# Substitutions in a nanobody designed against a DUF2249 domain

The target is a DUF2249 domain-containing protein from Pseudomonadota.

Target sequence: METLDVRGLPPPEPFERIMAALDVLPAGEALEVLIHREPFPLYDWLRERGWAWTAKREDFSGYEQFRLHIAAAGQTS

Starting nanobody (both chains are numbered sequentially): QVQLQESGGGLVQAGGSLRLSCAASGSSLSKYVAGWYRQAPGKQREFVAISVGGSTKYAGSVKGRFTISRDNAKNTVYLQMNSLEPEDTAVYYCNVMSLFESYWGQGTQVTVSA

Here is the predicted structure of the unmutated complex.
Amino acid sequence: METLDVRGLPPPEPFERIMAALDVLPAGEALEVLIHREPFPLYDWLRERGWAWTAKREDFSGYEQFRLHIAAAGQTS
Amino acid sequence: QVQLQESGGGLVQAGGSLRLSCAASGSSLSKYVAGWYRQAPGKQREFVAISVGGSTKYAGSVKGRFTISRDNAKNTVYLQMNSLEPEDTAVYYCNVMSLFESYWGQGTQVTVSA
């Protein structure tokens, strides 16, 4: 599982990279993504397209980030 | 804040064509993934087409008949609908989104008669 870091990228690049990675994600695998803020619109998009995810807030050296694990629904257990 | 103004819907006979437009104001469309969705009576809203970074994706039921495009100078996204069928009858919605923002148009009715 490779980690996709989109922190600091200008829009729409973070979303473009996530969509492209999900497009080629093999069945049974998960995508890990690092984002600098909680991406509520992404959650709605994922749900509508059959993706499941978990999200964890993490603190590093004076800033926070969100680590997401995204997989096809029924793949995250 | 982004406002979306949809236009181009209407009544058309099967086999006909329509072009939907979605004009954005308040921010540049270049910052967003743009898409078209539709909702037929009694059904859930479904994906039709998206445009991101020069790439496009289509629902299988419209592939080859519908084309999404953008005009950055007019800050507008389009949906060209050809070879329309009665099953394409729905309210069509424009959406633009990024990781942190999502905006929807009001919808425009497309009715395809036999």

All structures and outcomes described here are computed predictions, not laboratory measurements.

1. The first candidate makes two substitutions in the starting design, V33I and E101D. The binder's Val33, in CDR1, rests against the target's Phe15 and Met19, while Glu101, in CDR3, only grazes the target's Pro41. Computed binding is essentially unchanged, so the starting design remains the current lead. Ile33 keeps Phe15 but loses Met19, and Asp101 stays peripheral. Both changes are conservative, and neither finds a new partner.

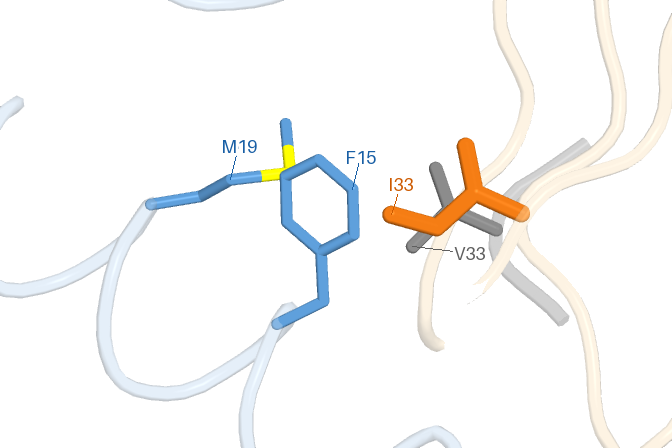
V33I beside the target's Phe15 and Met19, with the old side chain in gray, the new one in orange and target residues in blue. Dashes in these pictures mark polar contacts in a single prediction; the text counts only contacts that most of the models share.

2. This candidate combines V52K in CDR2 with M97Y in CDR3. Val52 contacts the target's Glu16 and Met19, and Met97 lies against its Phe15, Pro41 and Trp45. The modelled interaction gets much weaker. No reliable binding pose emerges, so the new contacts are unknown. A rigid tyrosine may not fit where methionine can flex, or lysine may disturb a partly nonpolar contact; the pair cannot be separated.

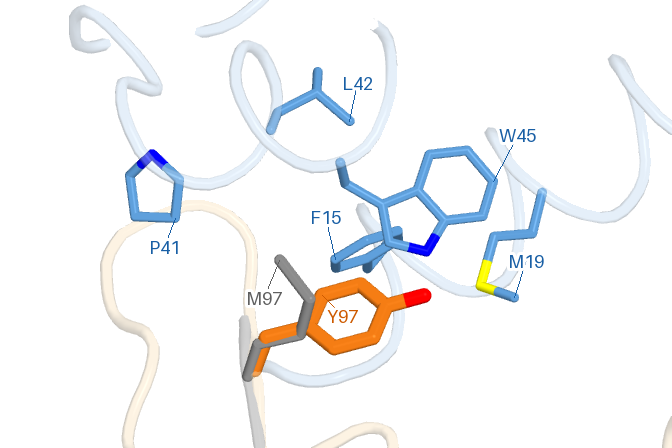
M97Y, laid onto the earlier design's pose, among the target's Phe15, Pro41 and Trp45.

3. S102R replaces a small CDR3 serine that sits against the target's Pro41. Computed binding goes up sharply, and this candidate becomes the current lead. Arg102 keeps the Pro41 contact and forms a salt bridge with the target's Glu48, while the binder's Val52 picks up Pro12. Arginine probably suits the site because its long stem can lie along the proline and still deliver a positive charge to the glutamate.

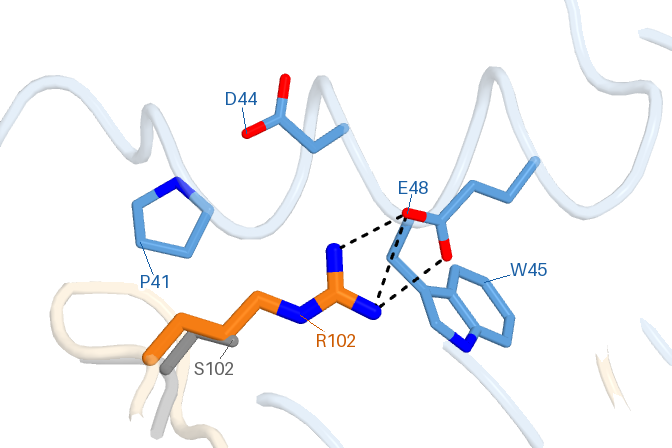
S102R with the target's Pro41, Asp44, Trp45 and Glu48.

4. F100P changes the CDR3 phenylalanine that spans the target's Ile35, His36, Arg37, Glu38 and Pro39, a stretch running from a strand into a loop. The candidate is predicted to bind far worse. Its placement on the target is uncertain. Proline removes the broad aromatic surface and restricts the backbone, and either effect could unsettle CDR3.

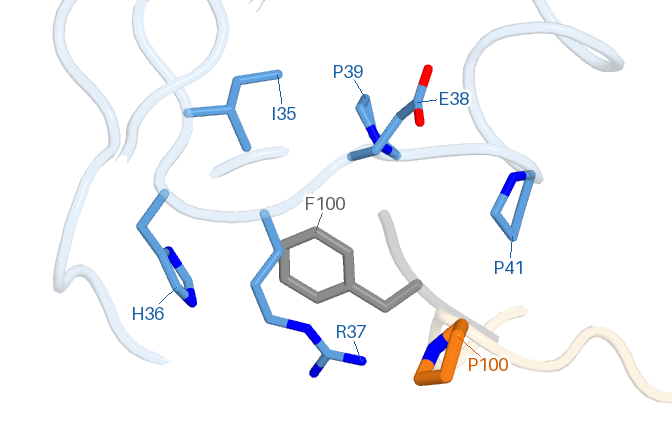
F100P, laid onto the earlier design's pose, beside the target's Ile35 to Pro39.

5. Next come V52N and R102T together. In the current lead, Val52 touches the target's Pro12, Glu16 and Met19, and Arg102 contacts Pro41 and pairs with Glu48. The result is a large predicted loss. Asn52 retains Glu16 and Met19 but not Pro12, and Thr102 retains only Pro41. Losing the salt bridge is a likely cause, given candidate 3, although the more polar residue at 52 may contribute.

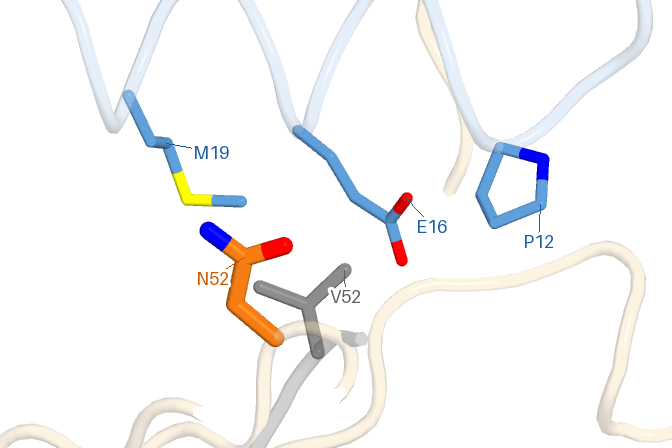
V52N with the target's Pro12, Glu16 and Met19.

6. L99F alters a CDR3 leucine nestled among the target's Pro14, Phe15, Ile18, Ile35 and Leu42. Computed binding goes down steeply. The model gives no dependable pose for Phe99. Both side chains are hydrophobic, so shape is the probable issue: a pocket that accepts branched leucine may have no room for a larger, flat ring.

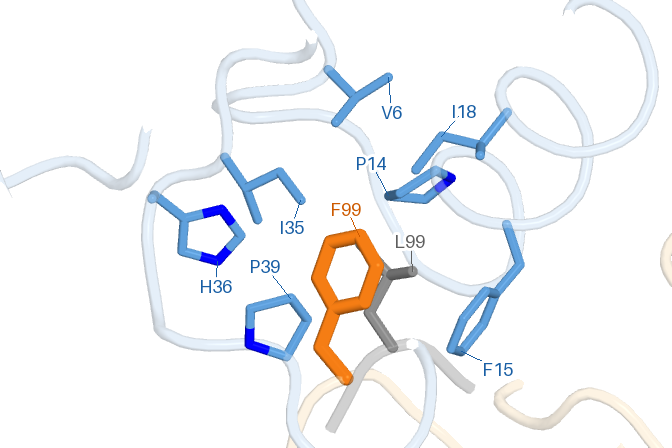
L99F among target residues including Pro14, Phe15, Ile18 and Ile35.

7. This candidate pairs Y32I in CDR1 with V52Y in CDR2. Tyr32 only brushes the target's Pro12, whereas Val52 sits against Pro12, Glu16 and Met19. The modelled interaction gets weaker. Ile32 remains marginal. Tyr52 gives up Pro12, keeps Glu16 and Met19, reaches Ala20 and hydrogen bonds to Asp23. These added contacts do not explain the loss, and either substitution could be responsible.

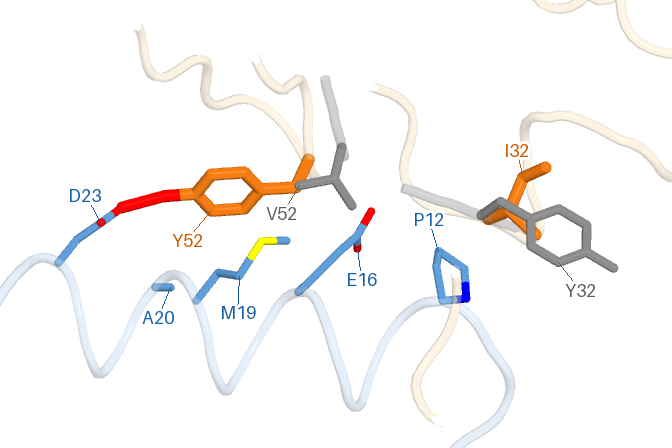
V52Y and Y32I with the target's Pro12, Glu16, Met19, Ala20 and Asp23.

8. F100M puts a flexible, nonpolar chain in place of the ring that covers the target's Ile35 through Pro39. This candidate is predicted to bind worse. Met100 holds on to Arg37 and Pro39 but loses Ile35, His36 and Glu38. Hydrophobic character alone seems insufficient here, probably because a narrow chain cannot cover the loop as a flat ring does.

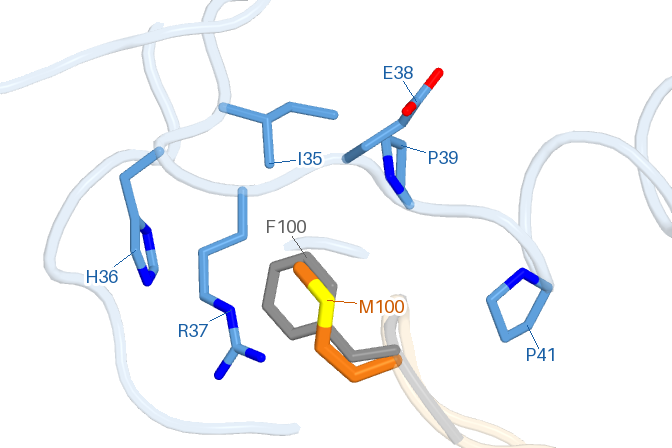
F100M beside the target's Ile35 to Pro39.

9. R102Y exchanges the arginine that lies on the target's Pro41 and pairs with Glu48. The modelled interaction becomes much weaker. Tyr102 still contacts Pro41 and makes a hydrogen bond to the target's Asp44, but the salt bridge is gone. Serine, threonine and tyrosine all reach Pro41, so the charge pair is probably what sets arginine apart.

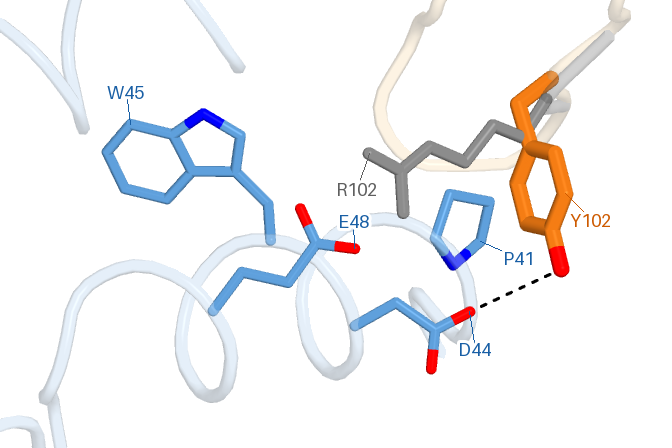
R102Y with the target's Pro41, Asp44, Trp45 and Glu48.

10. Y32M in CDR1 is combined with S55R in CDR2. Tyr32 has only a glancing contact with the target's Pro12, and Ser55 has no stable partner on the target. Computed binding goes up, and both substitutions pass into the current lead. Met32 remains at the fringe, while Arg55 reaches the target's helix at Met19 and Ala20. The binder's Lys57 now lies against Asp23, though also near the like-charged Arg49. Arg55's added coverage is a plausible source of the gain, but this candidate does not separate it from Met32.

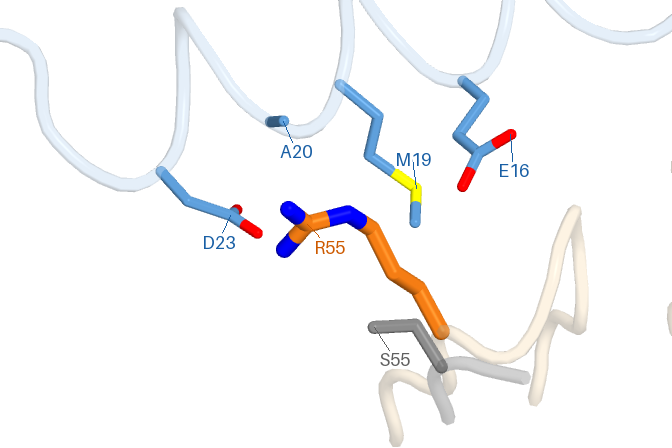
S55R with the target's Glu16, Met19, Ala20 and Asp23.

11. F100I places a branched aliphatic residue where phenylalanine stretches from the target's Ile35 to Pro39. A large predicted loss follows. Ile100 contacts only Arg37, and although the binder's Leu99 picks up Pro39, that evidently does not compensate. Isoleucine is probably too short and compact to span this surface.

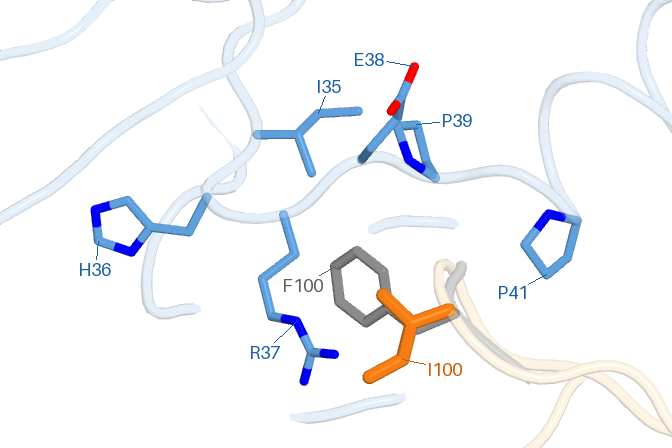
F100I beside the target's Ile35 to Pro39.

12. This candidate carries M32Y, which restores the starting tyrosine, and L99W. Met32 skims the target's Pro12, and Leu99 in the current lead sits among Pro14, Phe15, Ile35 and Leu42. It is predicted to bind much worse. No convincing pose is found. Tyr32 was compatible with a defined pose earlier, so suspicion falls mainly on tryptophan, which is bulkier still than the phenylalanine tried at 99.

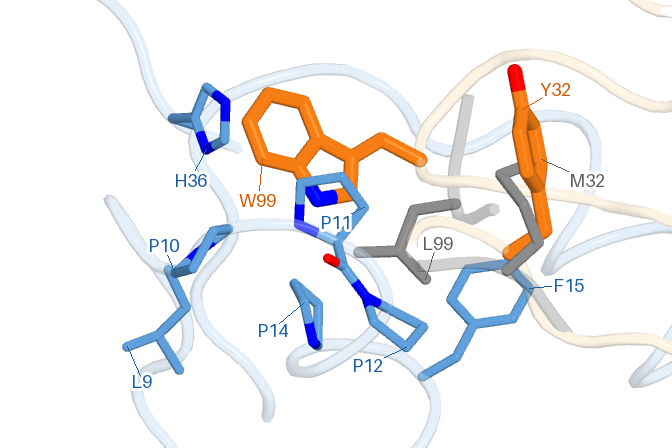
L99W and M32Y with target residues including Pro12, Pro14, Phe15 and His36.

13. K31L changes a CDR1 lysine that rests on the target's Pro11. Computed binding holds about level, and the current lead keeps its lysine. Leu31 makes only faint contact with Pro11 and Pro12. This edge of the interface appears to depend little on the charge and to gain little from a more hydrophobic side chain.

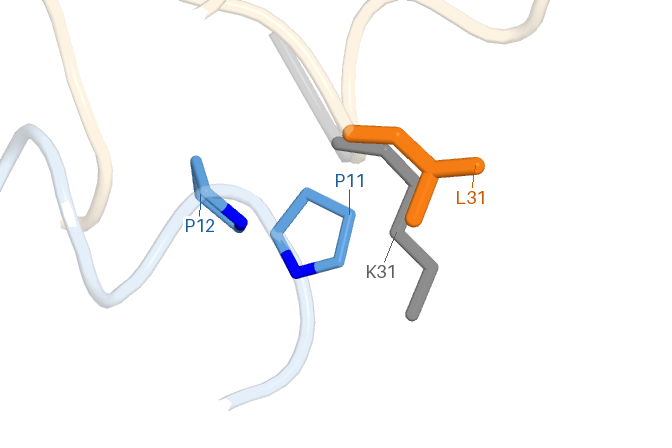
K31L near the target's Pro11 and Pro12.

14. L99G removes the side chain that sits among the target's Pro14, Phe15, Ile35 and Leu42. The modelled interaction weakens greatly. The nanobody's position can no longer be assigned with confidence. Glycine would leave the pocket empty and make CDR3 more flexible. Together with the phenylalanine and tryptophan candidates, this suggests a pocket that needs filling but has a tight size limit.

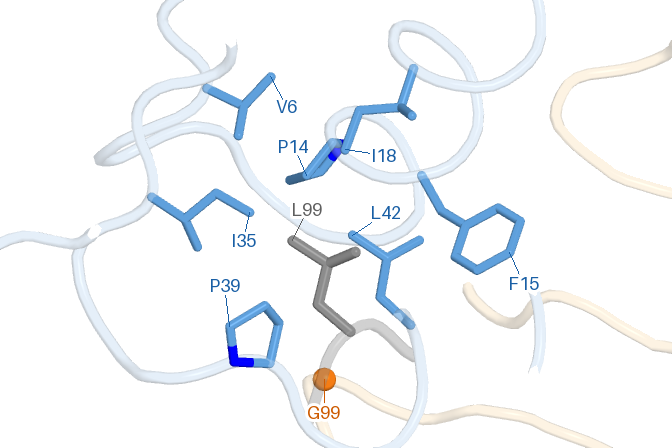
L99G, laid onto the earlier design's pose, among the target's Pro14, Phe15, Ile35 and Leu42.

15. R55Y replaces the CDR2 arginine lying against the target's Met19 and Ala20. Computed binding goes down. Tyr55 keeps both contacts and adds Asp23. Elsewhere in the binder, Val33 gains Met19, the Gly54 backbone hydrogen bonds to Glu16, and Lys57 moves clear of Arg49, but Val52 loses Met19 and Leu99 loses Leu42. These mixed shifts give no clear explanation. Arginine's charge may suit a helix bearing Glu16 and Asp23, although it shows no salt bridge there.

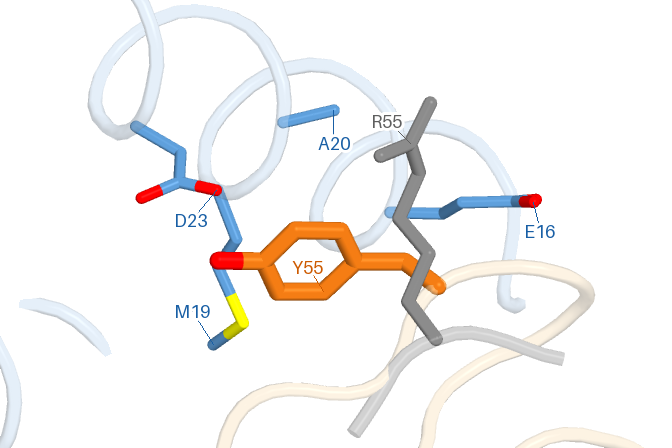
R55Y with the target's Glu16, Met19, Ala20 and Asp23.

16. V33G strips the side chain from a CDR1 position that, in the current lead, contacts the target's Phe15. The result is a predicted gain, and Gly33 joins the current lead. Glycine itself hardly reaches Phe15, but the binder's Ile50 and Val52 now both settle against that ring. Val52 lets go of Pro12, and the Gly54 backbone hydrogen bonds to Glu16. Removing bulk probably lets CDR2 sit closer to the helix, something isoleucine in candidate 1 would not offer.

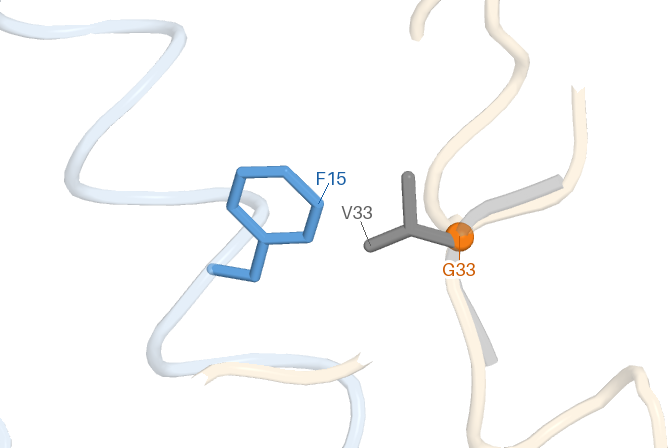
V33G beside the target's Phe15.

17. I50R introduces a charge at the CDR2 isoleucine that now rests on the target's Phe15. The candidate is predicted to bind worse. Arg50 leaves Phe15, contacts Met19 and forms a salt bridge with Asp23, but it also approaches the target's positive Arg49. The binder's Arg102 gains Trp45, while its framework Tyr37 loses both packing and a hydrogen bond with Glu48, and Gly54 loses its bond to Glu16. Repulsion and these lost contacts likely outweigh the new salt bridge.

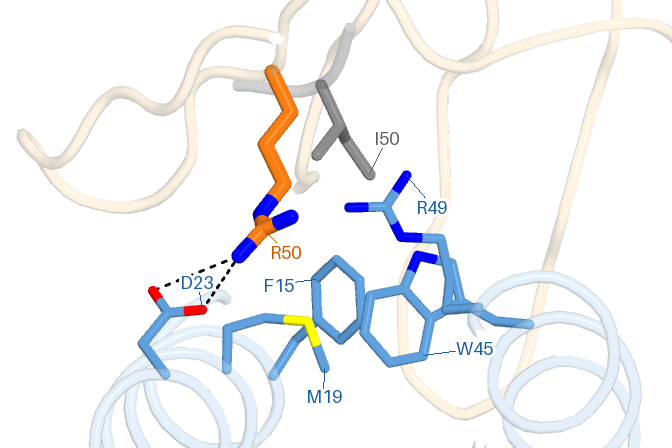
I50R with the target's Phe15, Met19, Asp23, Trp45 and Arg49.

18. F100I is now tested in the current lead containing Gly33, where Phe100 still covers the target's Ile35 through Pro39. The modelled interaction gets weaker. Ile100 again touches only Arg37. The drop is less severe than in candidate 11, but its recurrence supports the idea that this loop needs the breadth of the ring.

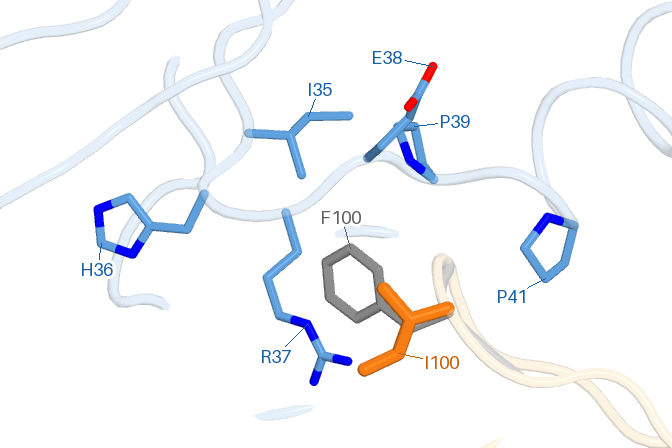
F100I in the Gly33 design, beside the target's Ile35 to Pro39.

The best design overall is candidate 16, which carries Y32M, V33G, S55R and S102R. It is predicted to bind far better than the starting nanobody, and its interface is modelled with confidence.

Final sequence: QVQLQESGGGLVQAGGSLRLSCAASGSSLSKMGAGWYRQAPGKQREFVAISVGGRTKYAGSVKGRFTISRDNAKNTVYLQMNSLEPEDTAVYYCNVMSLFERYWGQGTQVTVSA

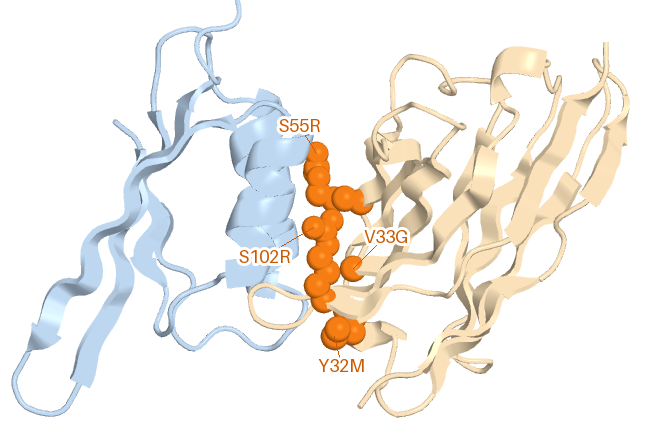
The final complex, with the target in pale blue, the binder in pale orange and side chains that differ from the start as orange spheres.

Against this target, the predictions favor a closely fitted hydrophobic center supplied by CDR3. The binder's Leu99 fills the pocket formed by the target's Pro14, Phe15, Ile18, Ile35 and Leu42, and Phe100 spreads a flat ring over Ile35 to Pro39. Met97 lies between the target's Phe15, Pro41 and Trp45, though it was never varied alone. At binder position 102, the preference is for a long, positive side chain that reaches the target's Glu48, which framework Tyr37 also hydrogen bonds.

Along the target helix bearing Phe15, the predictions favor glycine at binder position 33, apparently leaving room for the aliphatic Ile50 and Val52 to meet that ring. In the final model, the binder's Arg55 lies against Glu16 and Ala20, the Gly54 backbone bonds to Glu16, and Lys57 pairs with Asp23. Binder positions 31, 32 and 101 appear peripheral.

The changes to avoid, by these predictions, are a bulky ring or glycine at 99, proline or a non-aromatic replacement at 100, an uncharged residue at 102, tyrosine at 55, and arginine at 50, close to the target's Arg49. A new hydrogen bond or salt bridge is not expected to help if it displaces contacts that already fit well.